# Antibody recognition of a thioredoxin family protein

The target was a thioredoxin family protein from Gammaproteobacteria: MKEVKVLGTGCTKCIKTIEIISKIADELNIEVQINKVTDPETIMGYGVMTTPAIIINDVNVHSGSIPHRNEIETWLRDD

The starting antibody Fv, with heavy (HC) and light (LC) chains each numbered sequentially: VH: EVQLVESGGGLVQPGGSLRLSCAASGFTFSDYYMSWVRQAPGKGPEWVANISQDGGSKHYVDSVKGRFTISRDNAKNSLYLQMNSLRAEDTAVYYCARQEGKSFYFDYWGQGTLVTVSS VL: DIQMTQSPSSLSASVGDRVTVTCRASEFIDKFLNWYQQKPGKAPKVLIYAADKLQSGVPSRFSGSGSGTDFTLTISSLQPEDFATYYCQQDLELPYTFGQGTKLEIK

Co-folded model of the target and the binder:
Amino acid sequence: MKEVKVLGTGCTKCIKTIEIISKIADELNIEVQINKVTDPETIMGYGVMTTPAIIINDVNVHSGSIPHRNEIETWLRDD
Amino acid sequence: EVQLVESGGGLVQPGGSLRLSCAASGFTFSDYYMSWVRQAPGKGPEWVANISQDGGSKHYVDSVKGRFTISRDNAKNSLYLQMNSLRAEDTAVYYCARQEGKSFYFDYWGQGTLVTVSS
Amino acid sequence: DIQMTQSPSSLSASVGDRVTVTCRASEFIDKFLNWYQQKPGKAPKVLIYAADKLQSGVPSRFSGSGSGTDFTLTISSLQPEDFATYYCQQDLELPYTFGQGTKLEIK
């Protein structure tokens, strides 16, 4: 099971990012745990400069925009 | 130089089948999502299907689901579209298009191959 | 599905004019908006990606702007070779969708 953290304070892009990741996980029949991280202090602790930011298996794979669905597919299908 | 060359178009009766091919060269084919995009006469383009780098993810527009199958052979640098149960509304020029490696817009297109579905 | 509506459907303009074409998405697409040029008998060619980024090799007279739902393609000084049909296309969600096109006639 992949853990996916989405860092952001509830902006439109952050909400959309969570929606797209969840939808793609369902389409691929891949179990994911999506954790919303909205606390500013915790977000700063990850050292990201921009949100939404995406952490998969403790690796920051994307920040500063909604990721393209093709990237999400690649991340979720990789082990 | 990136090149995409489609082939396999032609005239076919409704209910028939056709297989389109796209030969790719000038880039590492296996690094890219690839799409088929069609354009009916006098109309704008319509995205039809795409396929991930290793073929593990395939997506289709609803109107072709169950009838069309996208595939790729990375060893042959080739993209395919198997079209079954063809209908008059499938009549279009079919383009092979590469999805750019970071932003995934259609950065290179072939010249297209015409598919005409008519009695 | 996300519908893309272009305006105007066609326009005529003279060489040297500043031309503006608009595109509206039916849903929020952030900057997931690309612009293509298509000349008769040819495949489309990308001009602008990510709403405002110019593709390599495309003349700087082309520019894009907008985010969210409203987008604009601008040609700052129209040239004779810019006669074409222009399409916007969203790539946030599947199915990827194109606008119906804007036909630009020079004269």

Every structure and binding outcome described here came from computation, not from experiment.

## CDR-H2 beside target L28, E73 and R77

Round 1 introduced HC S57→A + HC S103→N. The first serine, in CDR-H2, grazed target L28, E73 and R77, while the second, in CDR-H3, grazed target H68. In the predictions, the variant looked like a better binder than the starting design, and it became the current lead. Both new residues kept the same marginal contacts, leaving the gain unexplained.

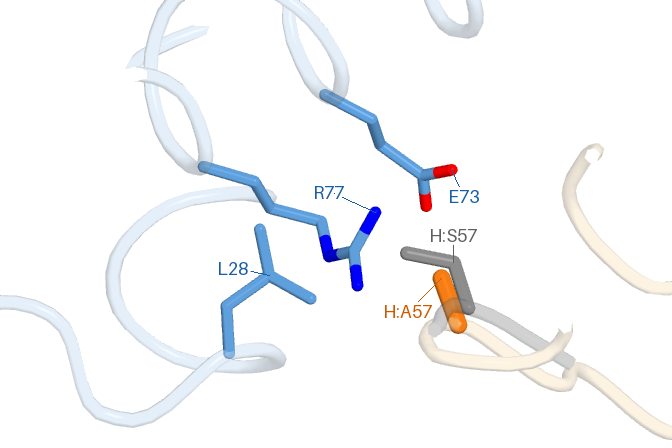
HC S57→A beside target L28, E73 and R77, with the old side chain gray, the new one orange and target residues blue. Here and below, any dashes link polar atoms that lie close in one sampled model; the description keeps to bonds found in a majority of the models.

Round 2 built HC A57→L + LC F32→L on that lead. The alanine hardly reached the target, while the CDR-L1 phenylalanine lay against target I66, P67 and H68. The variant was predicted to be the stronger binder and was carried forward. HC L57 now rested on target L28, E73 and R77, probably filling space that alanine left open. LC L32 retained only target I66, whose backbone gained a hydrogen bond from LC D30. Either substitution could have been responsible.

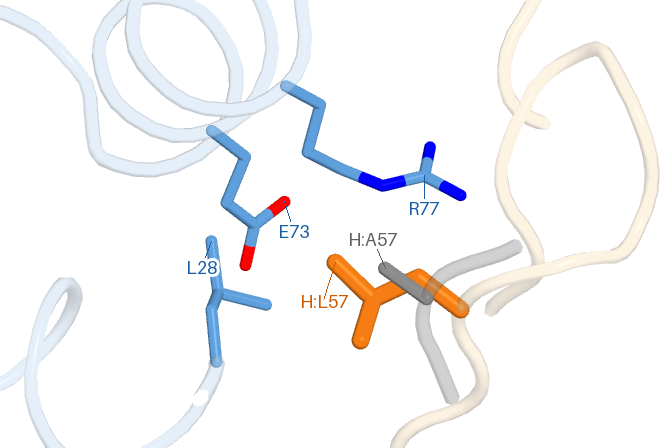
HC A57→L with target L28, E73 and R77.

## CDR-H1, CDR-H3 and CDR-L1 along target I66 to E73

Round 3 tried HC Y33→W + HC F104→S. The CDR-H1 tyrosine touched target N70 and hydrogen-bonded to E73, and the CDR-H3 phenylalanine covered target H68, N70 and E71. The prediction was a probable impairment, so the lead stood. Tryptophan met both of tyrosine's partners without the hydrogen bond, and serine reached only target H68. Lost bonding and reduced coverage may both have mattered.

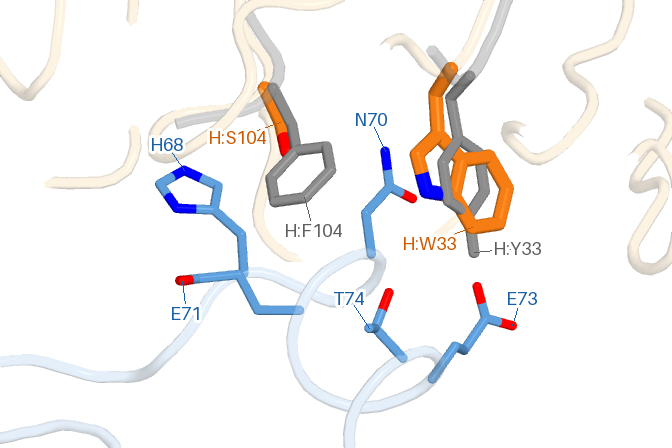
HC Y33→W + HC F104→S with target H68, N70, E71 and E73.

Round 4 paired HC Y33→A + LC D30→Y. The HC tyrosine engaged target N70 and E73, while the CDR-L1 aspartate formed a salt bridge with target K13 and a hydrogen bond to the I66 backbone. As modelled, the variant looked like a far worse binder than the current lead and was dropped. Alanine scarcely reached target N70. LC Y30 spread over target T12, K13, K16 and I66, but this broader contact apparently could not replace the polar interactions lost at both sites.

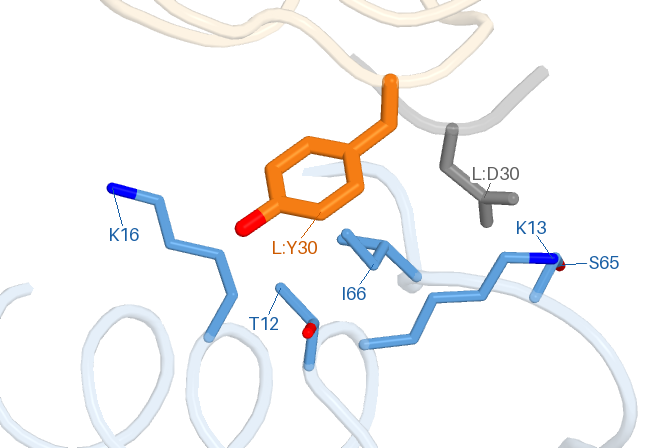
LC D30→Y with target T12, K13, K16, S65 and I66.

Round 5 made HC D31→S + HC F104→H. The CDR-H1 aspartate had no lasting target contact, and the phenylalanine lay across target H68, N70 and E71. The variant was computed to be the stronger binder and became the current lead. HC S31 remained out of contact. Histidine preserved the ring's packing and added hydrogen bonds to target N70 and E71, although HC Q99 lost its bond to target N70. A polar ring plausibly suited this polar patch, but its effect was not isolated.

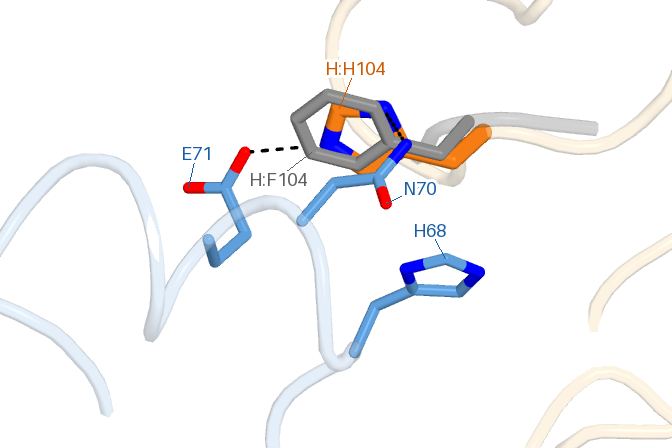
HC F104→H with target H68, N70 and E71.

## CDR-L3 at target R69

Round 6 tested LC E27→Q + LC L94→E. The CDR-L1 glutamate brushed target K16, and the CDR-L3 leucine leaned on target R69. The computed verdict was a probable impairment, and a large one, so neither was kept. LC Q27 stayed peripheral. LC E94 formed a salt bridge with target R69, while LC D91 lost its backbone hydrogen bond to target H68. Nonpolar packing against the arginine may have been worth more than pairing with its charge.

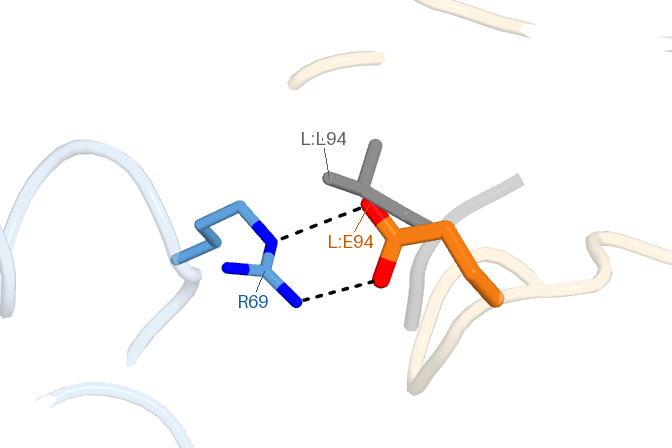
LC L94→E with target R69.

Round 7 combined HC S52→E + LC L94→Q, replacing a CDR-H2 serine at the edge of target R77 and the same leucine on target R69. The modelled variant looked like a much worse binder than the current lead, which remained. HC E52 gained a salt bridge to target R77 as HC D54 lost its own, and HC H104 lost its bond to target N70. LC Q94 still touched target R69. The result again suggested a nonpolar preference at LC 94, though neither round tested that position alone.

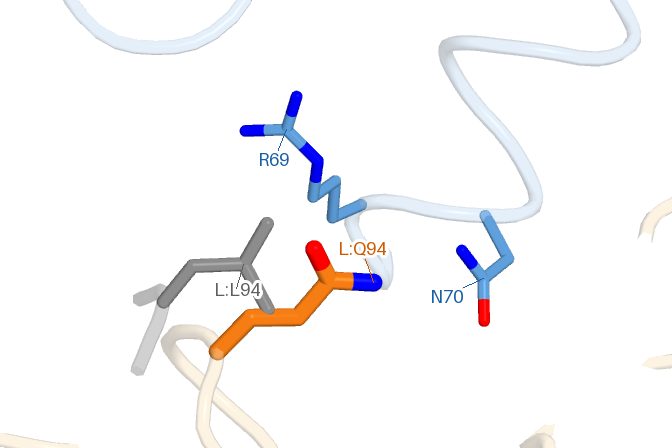
LC L94→Q with target R69 and N70.

## The loops around target N70 and I66

Round 8 introduced HC Y33→Q + HC Q53→S. The tyrosine spanned target N70 and E73, and the CDR-H2 glutamine skimmed target T74. The variant was expected to be the weaker binder and was set aside. HC Q33 hydrogen-bonded to target N70 but left E73, HC H104 lost its bond to target N70, and HC S53 made no stable contact. A flexible amide seemed a poor substitute for the phenol ring.

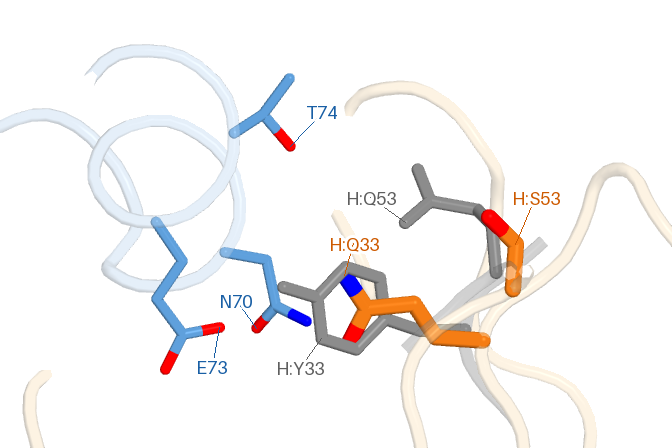
HC Y33→Q + HC Q53→S with target N70, E73 and T74.

Round 9 tried HC Y33→K + LC D30→E, altering the hydrogen bond donor to target E73 and the salt-bridge partner of target K13. The prediction was a probable large impairment, and the lead was unchanged. Lysine hydrogen-bonded to target N70 and paired with E73, while glutamate kept the aspartate's interactions and added target S65. These contacts did not explain the loss, although stripping water from a charged lysine may have been costly.

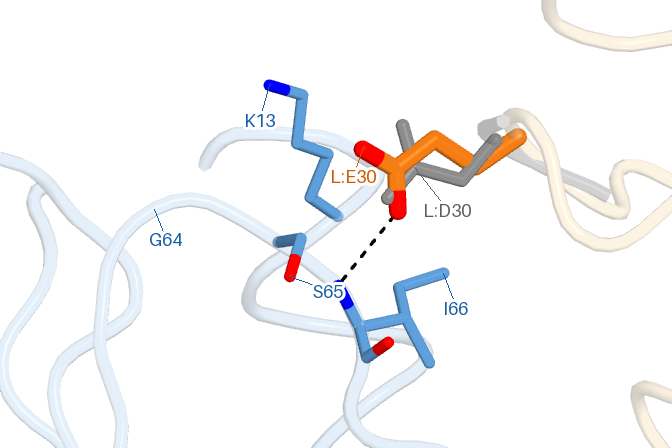
LC D30→E with target K13, G64, S65 and I66.

Round 10 restored two starting residues through HC H104→F + LC L32→F. The histidine hydrogen-bonded to target N70 and E71, and the leucine by now touched target I66 and H68. The variant looked like a worse binder in the predictions and was not retained. HC F104 kept the packing but could not make those bonds. LC F32 reached target P67, yet LC F28 withdrew from target K13 and I66, and LC D30 lost its bond to the target backbone. The larger ring may have displaced its CDR-L1 neighbours.

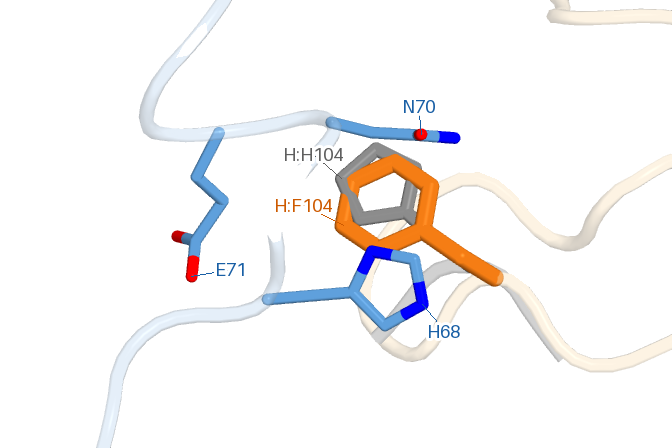
HC H104→F with target H68, N70 and E71.

Round 11 built HC Y33→L + LC D30→E from the current lead, where tyrosine engaged target N70 and E73 and aspartate held target K13 and I66. It was the weaker predicted binder and was discarded. Leucine touched target N70 without bonding to E73, and glutamate behaved as in round 9. Because that round shared the LC substitution and fared worse, leucine appeared better tolerated than lysine at HC 33.

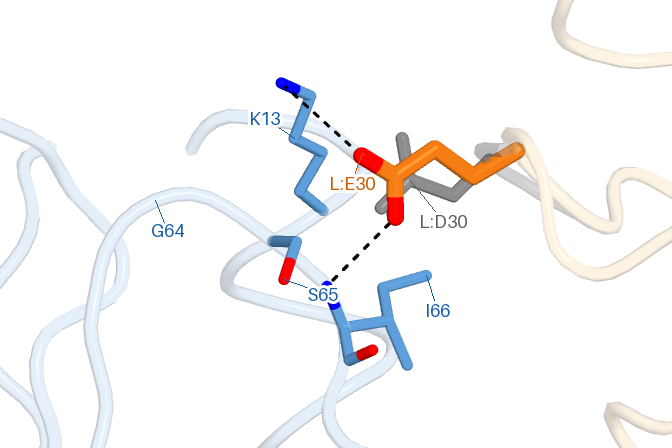
LC D30→E beside target K13, G64, S65 and I66.

## CDR-L1 between target K13 and I66

Round 12 made LC D30→V + LC L32→F. The aspartate bonded to target K13 and the I66 backbone, and the leucine lay against target I66 and H68. The calculation indicated a probable severe impairment, leaving the lead in place. Valine kept only packing with target I66, phenylalanine added target P67, and LC F28 again lost target K13 and I66. Removing the carboxylate probably compounded a disturbance of the loop.

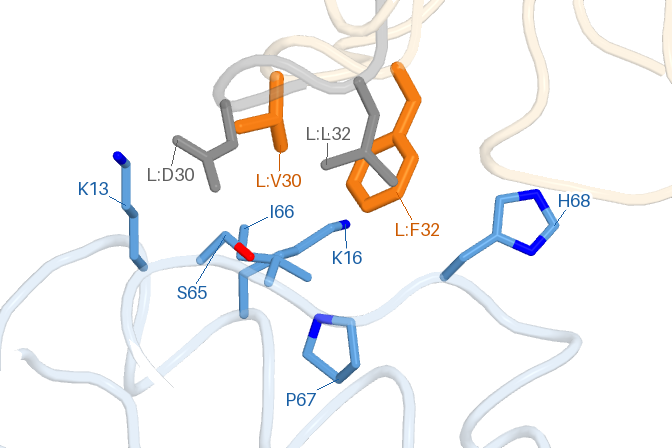
LC D30→V + LC L32→F with target K13, I66, P67 and H68.

Round 13 paired HC G56→S + LC F28→S. The CDR-H2 glycine just reached target R77, while the CDR-L1 phenylalanine covered target T12, K13 and I66. The computed variant looked like a worse binder than the current lead and was dropped. HC S56 gained a hydrogen bond to target R77, but LC S28 had no persistent contact. The lost aromatic surface likely outweighed the new bond.

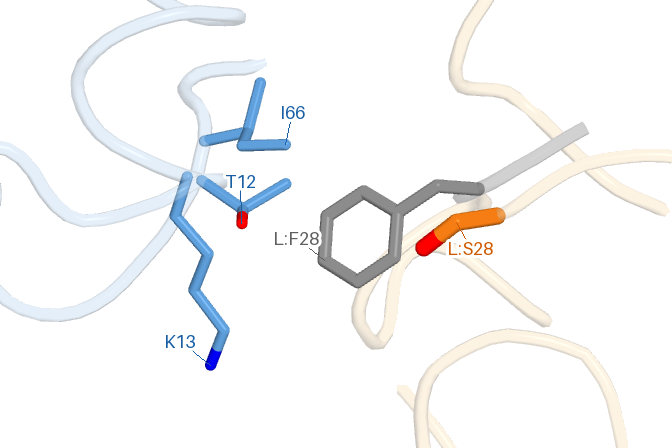
LC F28→S with target T12, K13 and I66.

## Both chains around target I66 to E73

Round 14 tested HC H104→F + LC F28→L. The histidine bonded to target N70 and E71, and the LC ring rested on target T12, K13 and I66. The variant was modelled as the weaker binder, so the lead held. HC F104 packed without hydrogen bonds, and LC L28 only grazed target I66. Hydrophobicity alone seemed insufficient at LC 28, though the histidine's removal could also have explained the result.

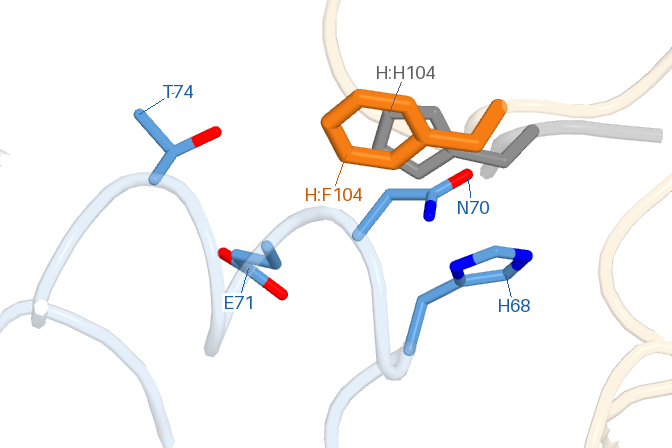
HC H104→F with target H68, N70, E71 and T74.

Round 15 combined HC H59→V + LC L32→R. The CDR-H2 histidine hydrogen-bonded to target E73, and the leucine touched target I66 and H68. A large impairment was predicted, and both substitutions were left behind. Valine lost contact with the target, and HC L57 came away from target R77. Arginine bonded to the backbone of target I66 as LC D30 lost that bond, an exchange that probably offered little compensation.

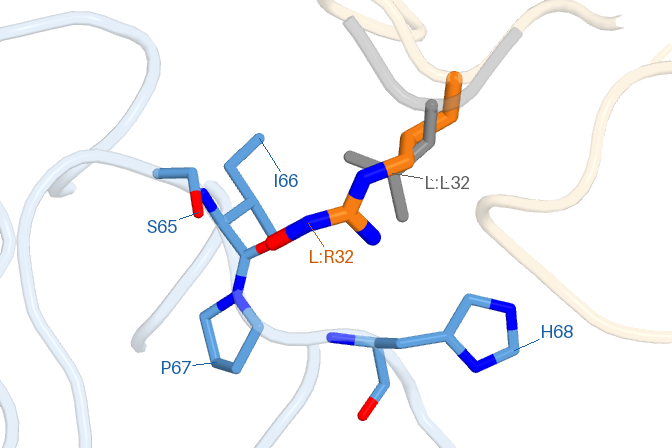
LC L32→R with target S65, I66, P67 and H68.

Round 16 introduced HC Y33→W + HC H104→S, replacing rings that hydrogen-bonded to target E73 and to target N70 and E71, respectively. In the model, the variant looked like a far worse binder than the current lead and was not adopted. As in round 3, tryptophan packed without bonding and serine reached only target H68. The steeper fall was consistent with histidine having contributed more than phenylalanine.

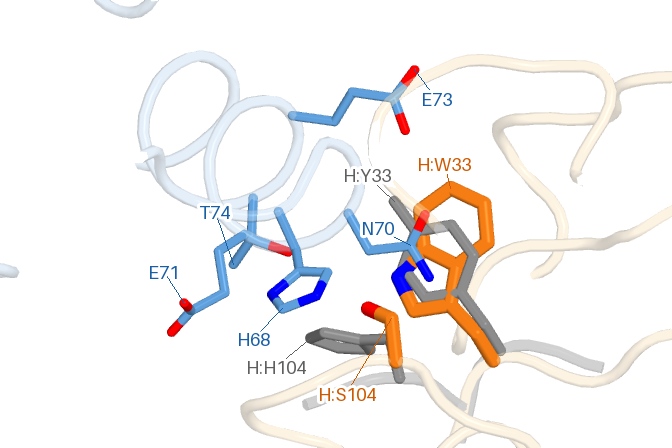
HC Y33→W + HC H104→S with target H68, N70, E71 and E73.

## The whole interface

The best design was the round 5 lead, predicted to bind far better than the start. It carried HC D31→S + HC S57→L + HC S103→N + HC F104→H + LC F32→L, and its interface was modelled with confidence.

Its sequence was: VH: EVQLVESGGGLVQPGGSLRLSCAASGFTFSSYYMSWVRQAPGKGPEWVANISQDGGLKHYVDSVKGRFTISRDNAKNSLYLQMNSLRAEDTAVYYCARQEGKNHYFDYWGQGTLVTVSS VL: DIQMTQSPSSLSASVGDRVTVTCRASEFIDKLLNWYQQKPGKAPKVLIYAADKLQSGVPSRFSGSGSGTDFTLTISSLQPEDFATYYCQQDLELPYTFGQGTKLEIK

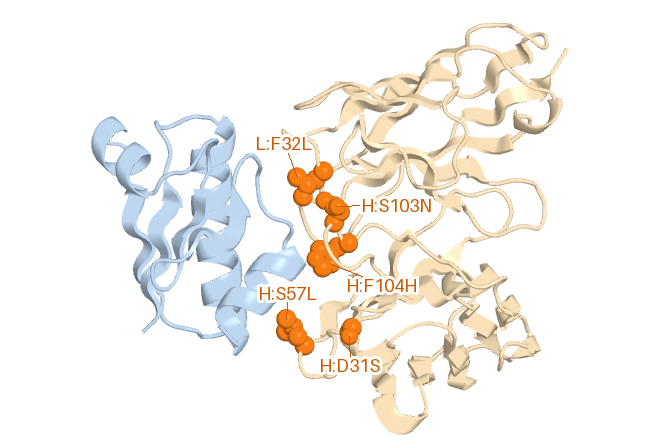
The final complex, with the target pale blue, the binder pale orange and side chains that differ from the start as orange spheres.

Because substitutions came in pairs, preferences at single positions remained inferences. On the HC, the predictions favored hydrogen-bonding rings against target N70, E71 and E73: tyrosine at 33 and histidine at 59 and 104. Beside them, HC L57 supplied nonpolar bulk and HC D54 paired with target R77. On the LC, they favored an aromatic ring at 28, aspartate at 30 for target K13 and the I66 backbone, and leucine at 32 and 94, against target I66 and R69 respectively. LC D91, L92 and Y96 also contacted the target but were never varied.

The predictions disfavored designs that replaced HC Y33, shrank the contacting rings, removed the LC 30 carboxylate, or exchanged those LC leucines for polar or charged residues. A new salt bridge or hydrogen bond was no assurance of better predicted binding, particularly when it displaced an existing one.